Side-chain swaps in a minibinder against a Collinsella PfkB protein

The target was a carbohydrate kinase PfkB domain-containing protein from Collinsella, or possibly one domain of it. Its site combined an N-terminal strand, neighbouring helices rich in hydrophobic side chains, and a stretch near the C-terminus.

Target sequence: MPISFDFSDDSTDEYFEQIAPFVTYAFMPMGDASLEDIKSKLEWVKALGPQIVCASRGSKGSVAYDGENFYEQGIKPVAPEDLKDAMAAGDSLLTAFLVTYLSKQKAGEGGADAIRESLDFAASFAAETCKVEGSWGHPLVYEN

Starting minibinder, 64 residues: DEPLVVFIGPNRFRVLYYDDKGRLVVRDYTRKELRDLGIELPERFLRLIDESPGLGYPNFPPPN

This is the structural model for those sequences.
């Protein structure tokens, strides 16, 4: 059973070591960290078992690592007055990435392009979702 | 096609699975609902998430 897990910002190294072996897709917040520290963290977590590890960076976007390449994705800006539900945007970003990536893998598309395209789509989807109040609980629609 | 389980909170699991028409479905369940559906998570994993204060909601930082 593949598991995706979003570590909290207060997760200890010990907690990563205990949980990550069960995890296929690991997400973690690292908004205050340098890119150098992010890359070191992603390498460490990747070695614990997950296939893809991703750090979210707040206003700087996200960085993913698949064991071979690092993928940097910027944010899609939302004006502060349009920001309605930032927590729902986070849920939407993670889920949109997984939906897109799993669909590409089922279609036989993999590697760097699949990850890059899935990150870009997820950033766009998250930007649109954070403009709508109460998007938590809305079913996510996938496209064929 | 094995379902993907996304942990988003102590009692909130997002499941991605393919229906009988090959469509990818995304739906949230409680832990009890997962058990009722026959979706079994590793017992050690469940104990770890229950015992740790490191649990939180999924956090991609908000756009500025």
């Amino acid at each position: 059973m593949p598991i995706s897990f979003d570590f909290s910002d207060d997760s200890t190294d010990e907690y990563f070591e205990q949980i990550a072996p069960f995890v296929t897709y690991a997400f973690m917040p690292m908004g205050d960290a340098s890119l150098e520290d992010i890359k070191s963290k992603l390498e460490w977590v990747k070695a614990l078992g997950p296939q893809i590890v991703c750090a979210s960076r707040g206003s700087k976007g996200s960085v993913a690592y698949d064991g071979e390449n690092f993928y940097e994705q910027g944010i899609k800006p939302v004006a502060p007055e349009d920001l309605k539900d930032a927590m729902a945007a986070g849920d939407s970003l993670l889920t949109a990435f997984l939906v897109t990536y799993l669909s590409k893998q089922k279609a036989g598309e993999g590697g760097a392009d699949a990850i890059r395209e899935s990150l870009d789509f997820a950033a766009s989807f998250a930007a649109e979702t954070c403009k709508v109040e109460g998007s938590w609980g809305h079913p996510l629609v996938y496209e064929n | 096609d094995e379902p993907l389980v996304v942990f988003i909170g102590p009692n909130r699991f997002r499941v991605l699975y393919y229906d009988d028409k090959g469509r990818l479905v995304v739906r949230d369940y409680t832990r009890k609902e997962l058990r009722d559906l026959g979706i079994e998570l590793p017992e050690r994993f469940l104990r770890l998430i229950d015992e740790s204060p490191g649990l939180g909601y999924p956090n991609f930082p908000p756009p500025n």

All structures and binding outcomes here were computed, not measured. Each mutant was built on the best design so far and compared with it. Target residues are labelled as such, and all others belong to the binder.

Predicted engagement of the target by the P62A+N64S mutant stayed about the same. P62 had rested against target A86 and N64 had grazed target S59, while neither replacement held a steady contact. These tail contacts apparently mattered little, and the swaps were not kept.

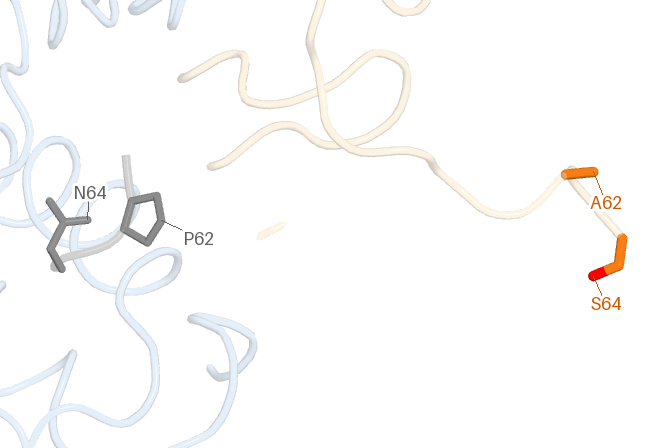
P62A+N64S, with old side chains gray and new ones orange; target residues, blue in close-ups, are too distant to appear here. Dashes in these pictures mark polar contacts in a single prediction; the text goes by what most predictions agree on, which may be fewer bonds.

Y57F+F60Y left the design an about equally good binder in the prediction and was set aside. Position 57 lost a faint touch on target D6. The ring at 60 moved from target F27, S56 and L93 to target G90, L94 and D6, hydrogen bonding to the last, perhaps an even trade.

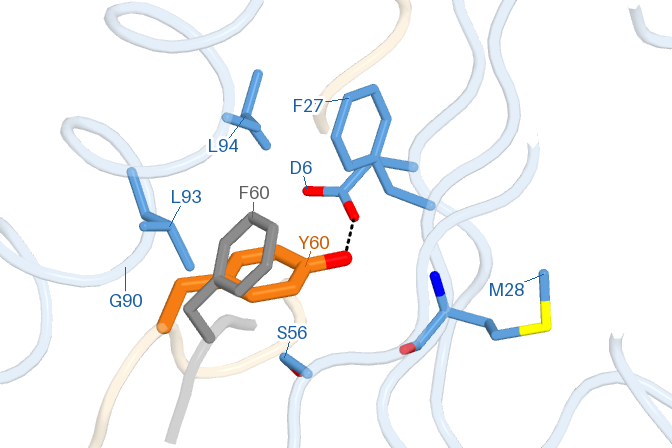
F60Y with target D6, F27, S56, G90, L93 and L94.

With E2K+L24F, affinity was expected to decrease, so both swaps were dropped. F24 kept target V99 and added target L102 and Y142, including a backbone hydrogen bond to the latter. K2, however, lost the glutamate's hydrogen bond to the target M1 backbone and only brushed target P2. That loss may have outweighed the gain, though neither swap was tested alone.

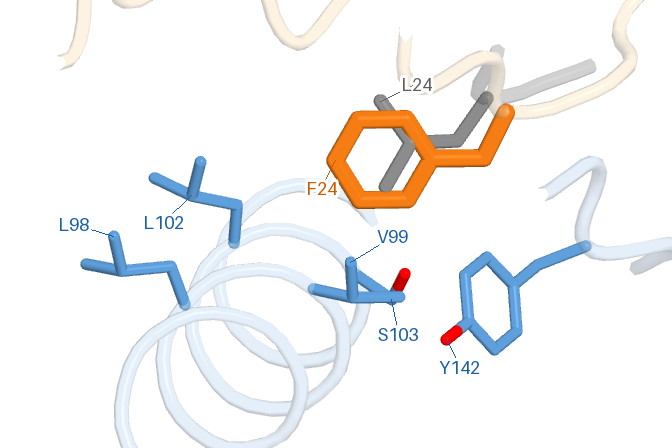
L24F with target V99, L102 and Y142.

Modelled engagement by the D1E+P3W mutant waned, and it was discarded. E1 lost the salt bridge to target K106, while W3 merely lay against target M1 as proline had. Neighbouring E2 also lost its hydrogen bond, again suggesting that the binder's N-terminal polar contacts were useful.

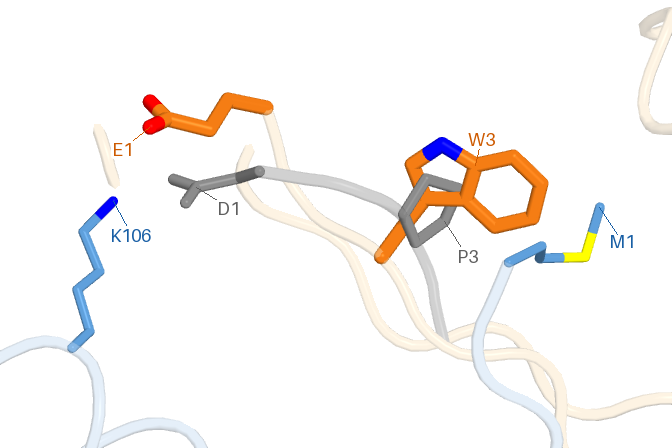
D1E+P3W with target M1 and K106.

Y18L+L55E made for a weaker predicted binder and was not kept. L18 still met target K106, and E55 still met target Y15, adding a backbone hydrogen bond. The contacts did not explain the decline.

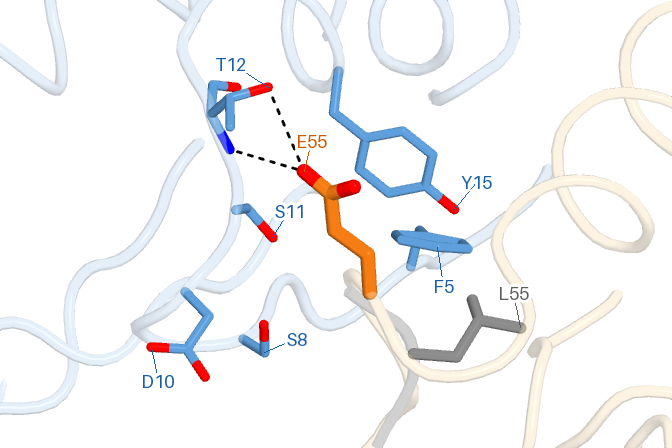
L55E with target S8, D10, S11 and Y15.

With Y18F+L24M, affinity was predicted to increase, and this became the best design so far. Y18 had leaned only on target K106, whereas F18 also reached target L102 and S103. M24 extended from target V99 to target L102 and Y142, pairing its backbone with the latter. A ring without a hydroxyl and a flexible nonpolar chain plausibly fitted this helix face better, but their contributions could not be separated.

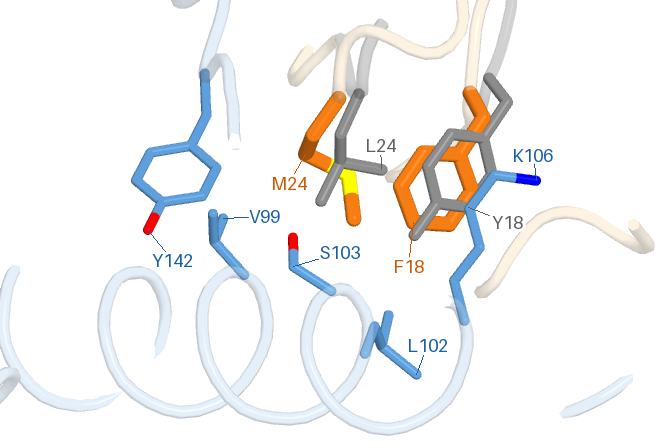
Y18F+L24M with target V99, L102, S103, K106 and Y142.

Computed engagement by the L4D+L16F mutant weakened, so both leucines stayed. L4 had nestled among target P2, I3, S4, Y25, L98 and L102, of which aspartate kept only P2 and L102. F16 retained target L98, V99 and L102 and added target T95. Burying a charge at 4 was a likely cost, although the larger ring may also have crowded the helix.

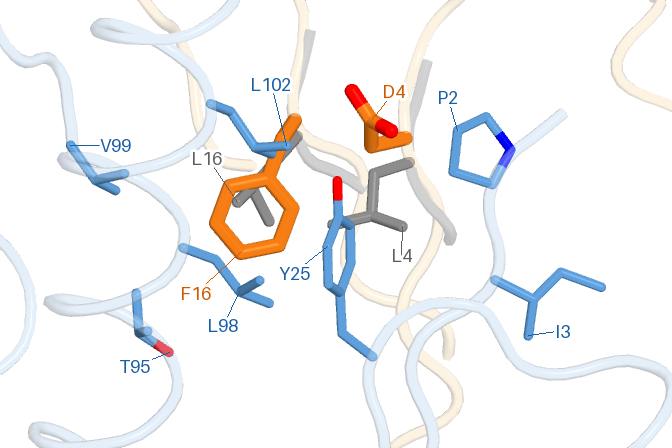
L4D+L16F with target P2, I3, Y25, T95, L98, V99 and L102.

F18W+L48N left predicted binding about as good as before and was not adopted. W18 held target S103 and K106 but lost target L102. N48 gave up target I19 while staying on target Q18 and hydrogen bonding to its backbone, which may have compensated.

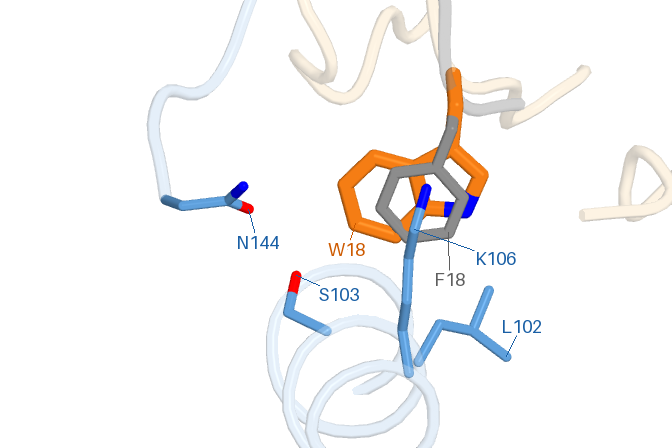
F18W with target L102, S103 and K106.

With L16W+S52W, affinity was expected to fall sharply, and the mutant was rejected. W16 left target L98 and L102 for target T95 and L140, and R14 lost its hydrogen bond to target T95. W52 spread from target Y15 onto target E14 and Q18. Tryptophan was possibly too bulky for the leucine's place at 16.

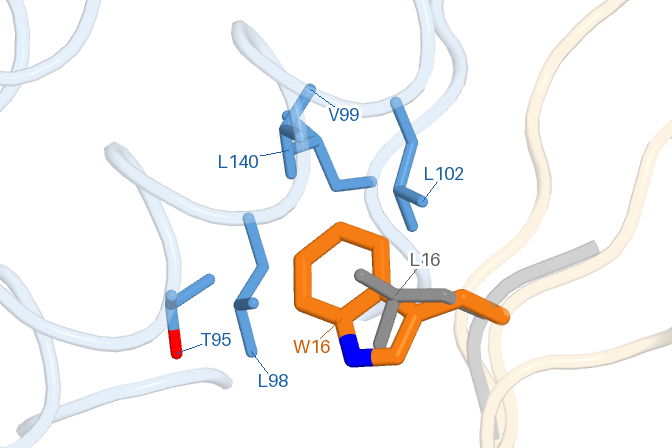
L16W with target T95, L98, V99, L102 and L140.

Predicted engagement by the Y57K+P61E mutant was essentially unchanged, and it was passed over. Position 57 had no stable contact before or after. P61, by now against target W136, became a glutamate that skimmed target M87. These loosely engaged loop positions seemed to tolerate charge.

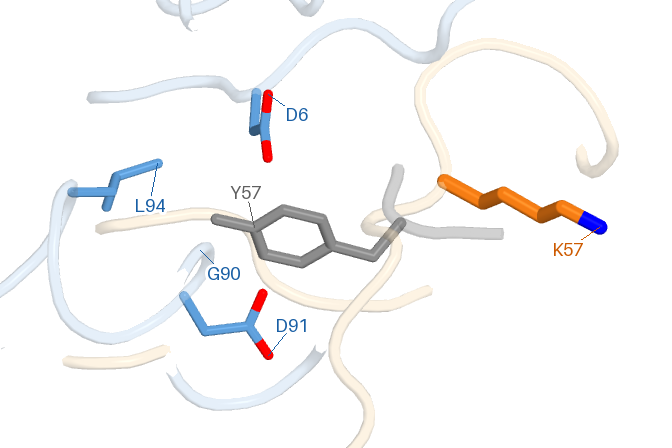
Y57K with target D6, G90, D91 and L94.

L4S+R14I left a weaker binder in the model and was dropped. S4 only grazed target P2, S4 and L102, where leucine had sat snugly, and I14 could not replace arginine's hydrogen bond to target T95. Either loss could have accounted for the result.

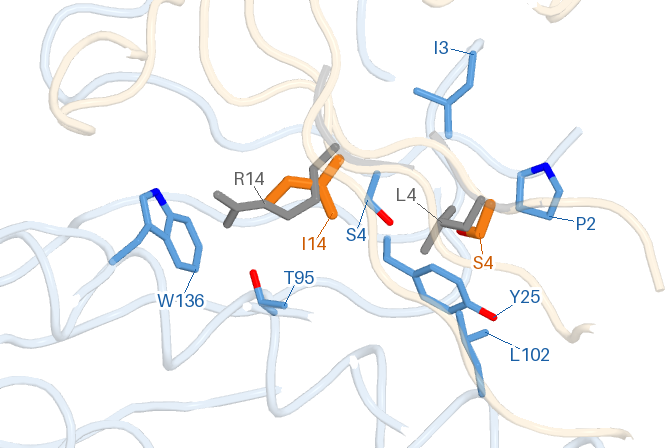
L4S+R14I with target P2, S4, Y25, T95, L102 and W136.

With L16E+Y57I, computed affinity decreased, and neither swap survived. E16 made only glancing contact with target L98, V99 and L102, the leucine's former partners, while I57 gained just a faint touch on target D6. A carboxylate facing that greasy patch was the likelier problem.

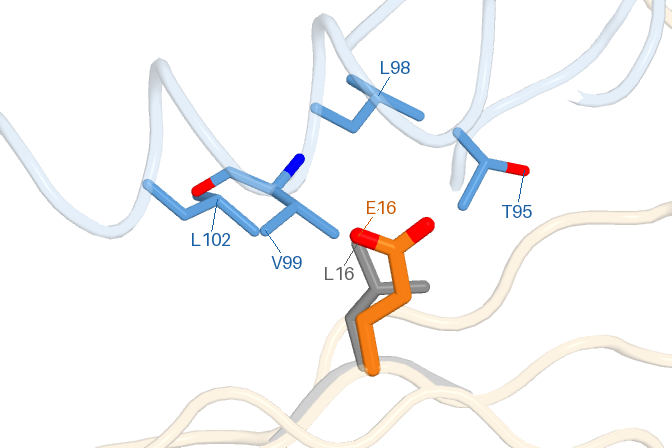
L16E with target T95, L98, V99 and L102.

Modelled engagement by the F7P+K32R mutant intensified, making it the best design so far. P7 stayed against target F5 but lost the backbone hydrogen bond to target S4, consistent with proline having no amide hydrogen. Position 32 had no steady contact as either residue. Further along, G54 and L55 gained backbone hydrogen bonds to target S8. Removing the phenyl ring may have let that loop settle, but an indirect effect of R32 could not be excluded.

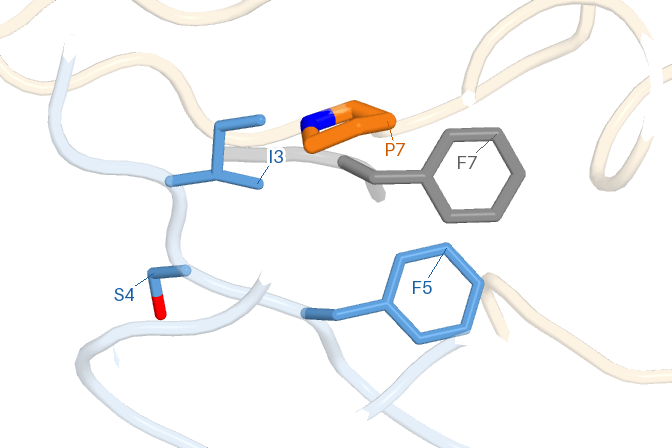
F7P with target I3, S4 and F5.

L4V+G56L gave a roughly equal predicted binder and was not carried forward. V4 kept target P2, Y25 and L102 but lost target I3, S4 and L98. L56 pressed on target F5, which glycine had only brushed, while its loop lost hydrogen bonds to target D6, S8 and S11. Set beside the aspartate and serine mutants, this suggested that nonpolar character mattered more than exact size at 4.

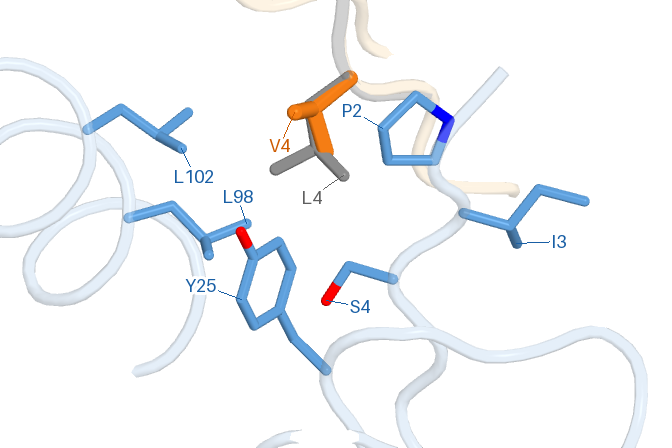
L4V with target P2, I3, S4, Y25, L98 and L102.

With F18Y+I49T, affinity was predicted to decrease, and the swaps were abandoned. Y18 hydrogen bonded to the backbone of target L102 and S103 instead of packing against them, while T49 kept target F5 and added target I19. The binder shifted, losing the G54 and L55 bonds to target S8 gained earlier. The new polar contacts apparently did not repay those losses.

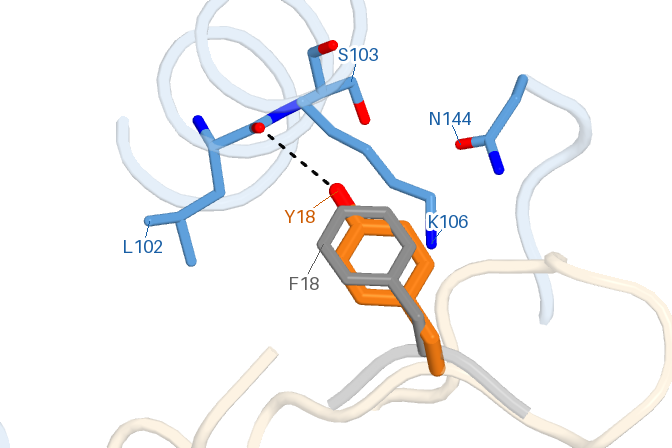
F18Y with target L102, S103 and K106.

Predicted engagement by the L16P+F60W mutant waned steeply, and it was rejected. P16 lost target L98 and L102, and L4 slipped off target I3 and S4. W60 kept target D91 but exchanged target D6 and L94 for target T95. Proline probably removed important packing at 16 and may have distorted its strand.

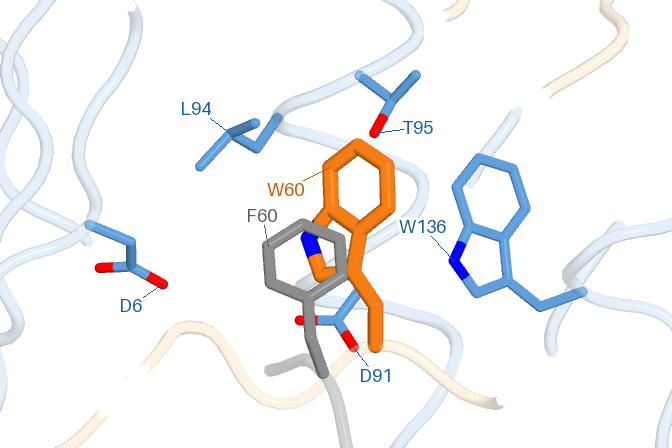
F60W with target D6, D91, L94 and T95.

The best design overall carried F7P+Y18F+L24M+K32R and was predicted to bind far better than the start.

Final sequence: DEPLVVPIGPNRFRVLYFDDKGRMVVRDYTRRELRDLGIELPERFLRLIDESPGLGYPNFPPPN

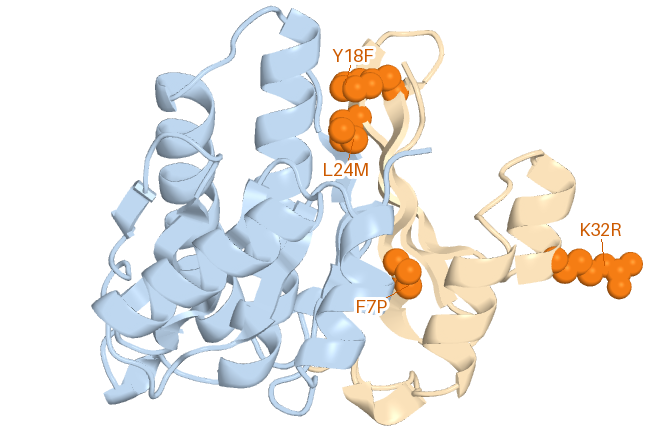
The final complex, with the target pale blue, the binder pale orange and the side chains changed by F7P+Y18F+L24M+K32R as orange spheres.

The predictions favored a binder with medium-sized aliphatic side chains at 4 and 16, flanked by F18 and M24, covering the helix face around target L98, V99 and L102. F45 occupied another hydrophobic patch, at target I3, F5, I19 and F22, though it was never varied. Backbone hydrogen bonds tied V5 to target P2 and S4, M24 and V26 to target Y142 and L140, and, with P7 and R32 present, the loop around L55 to target S8. At the rim, the favored design kept charged side chains: D1 for target K106, E2 for the target M1 backbone, and R14 for target D91 and T95.

With the caveat that every swap came paired with another, the predictions argued against aspartate or serine at 4, against charge, proline or bulky rings at 16, and against giving up those rim contacts. Positions 57, 61, 62 and 64 appeared more forgiving.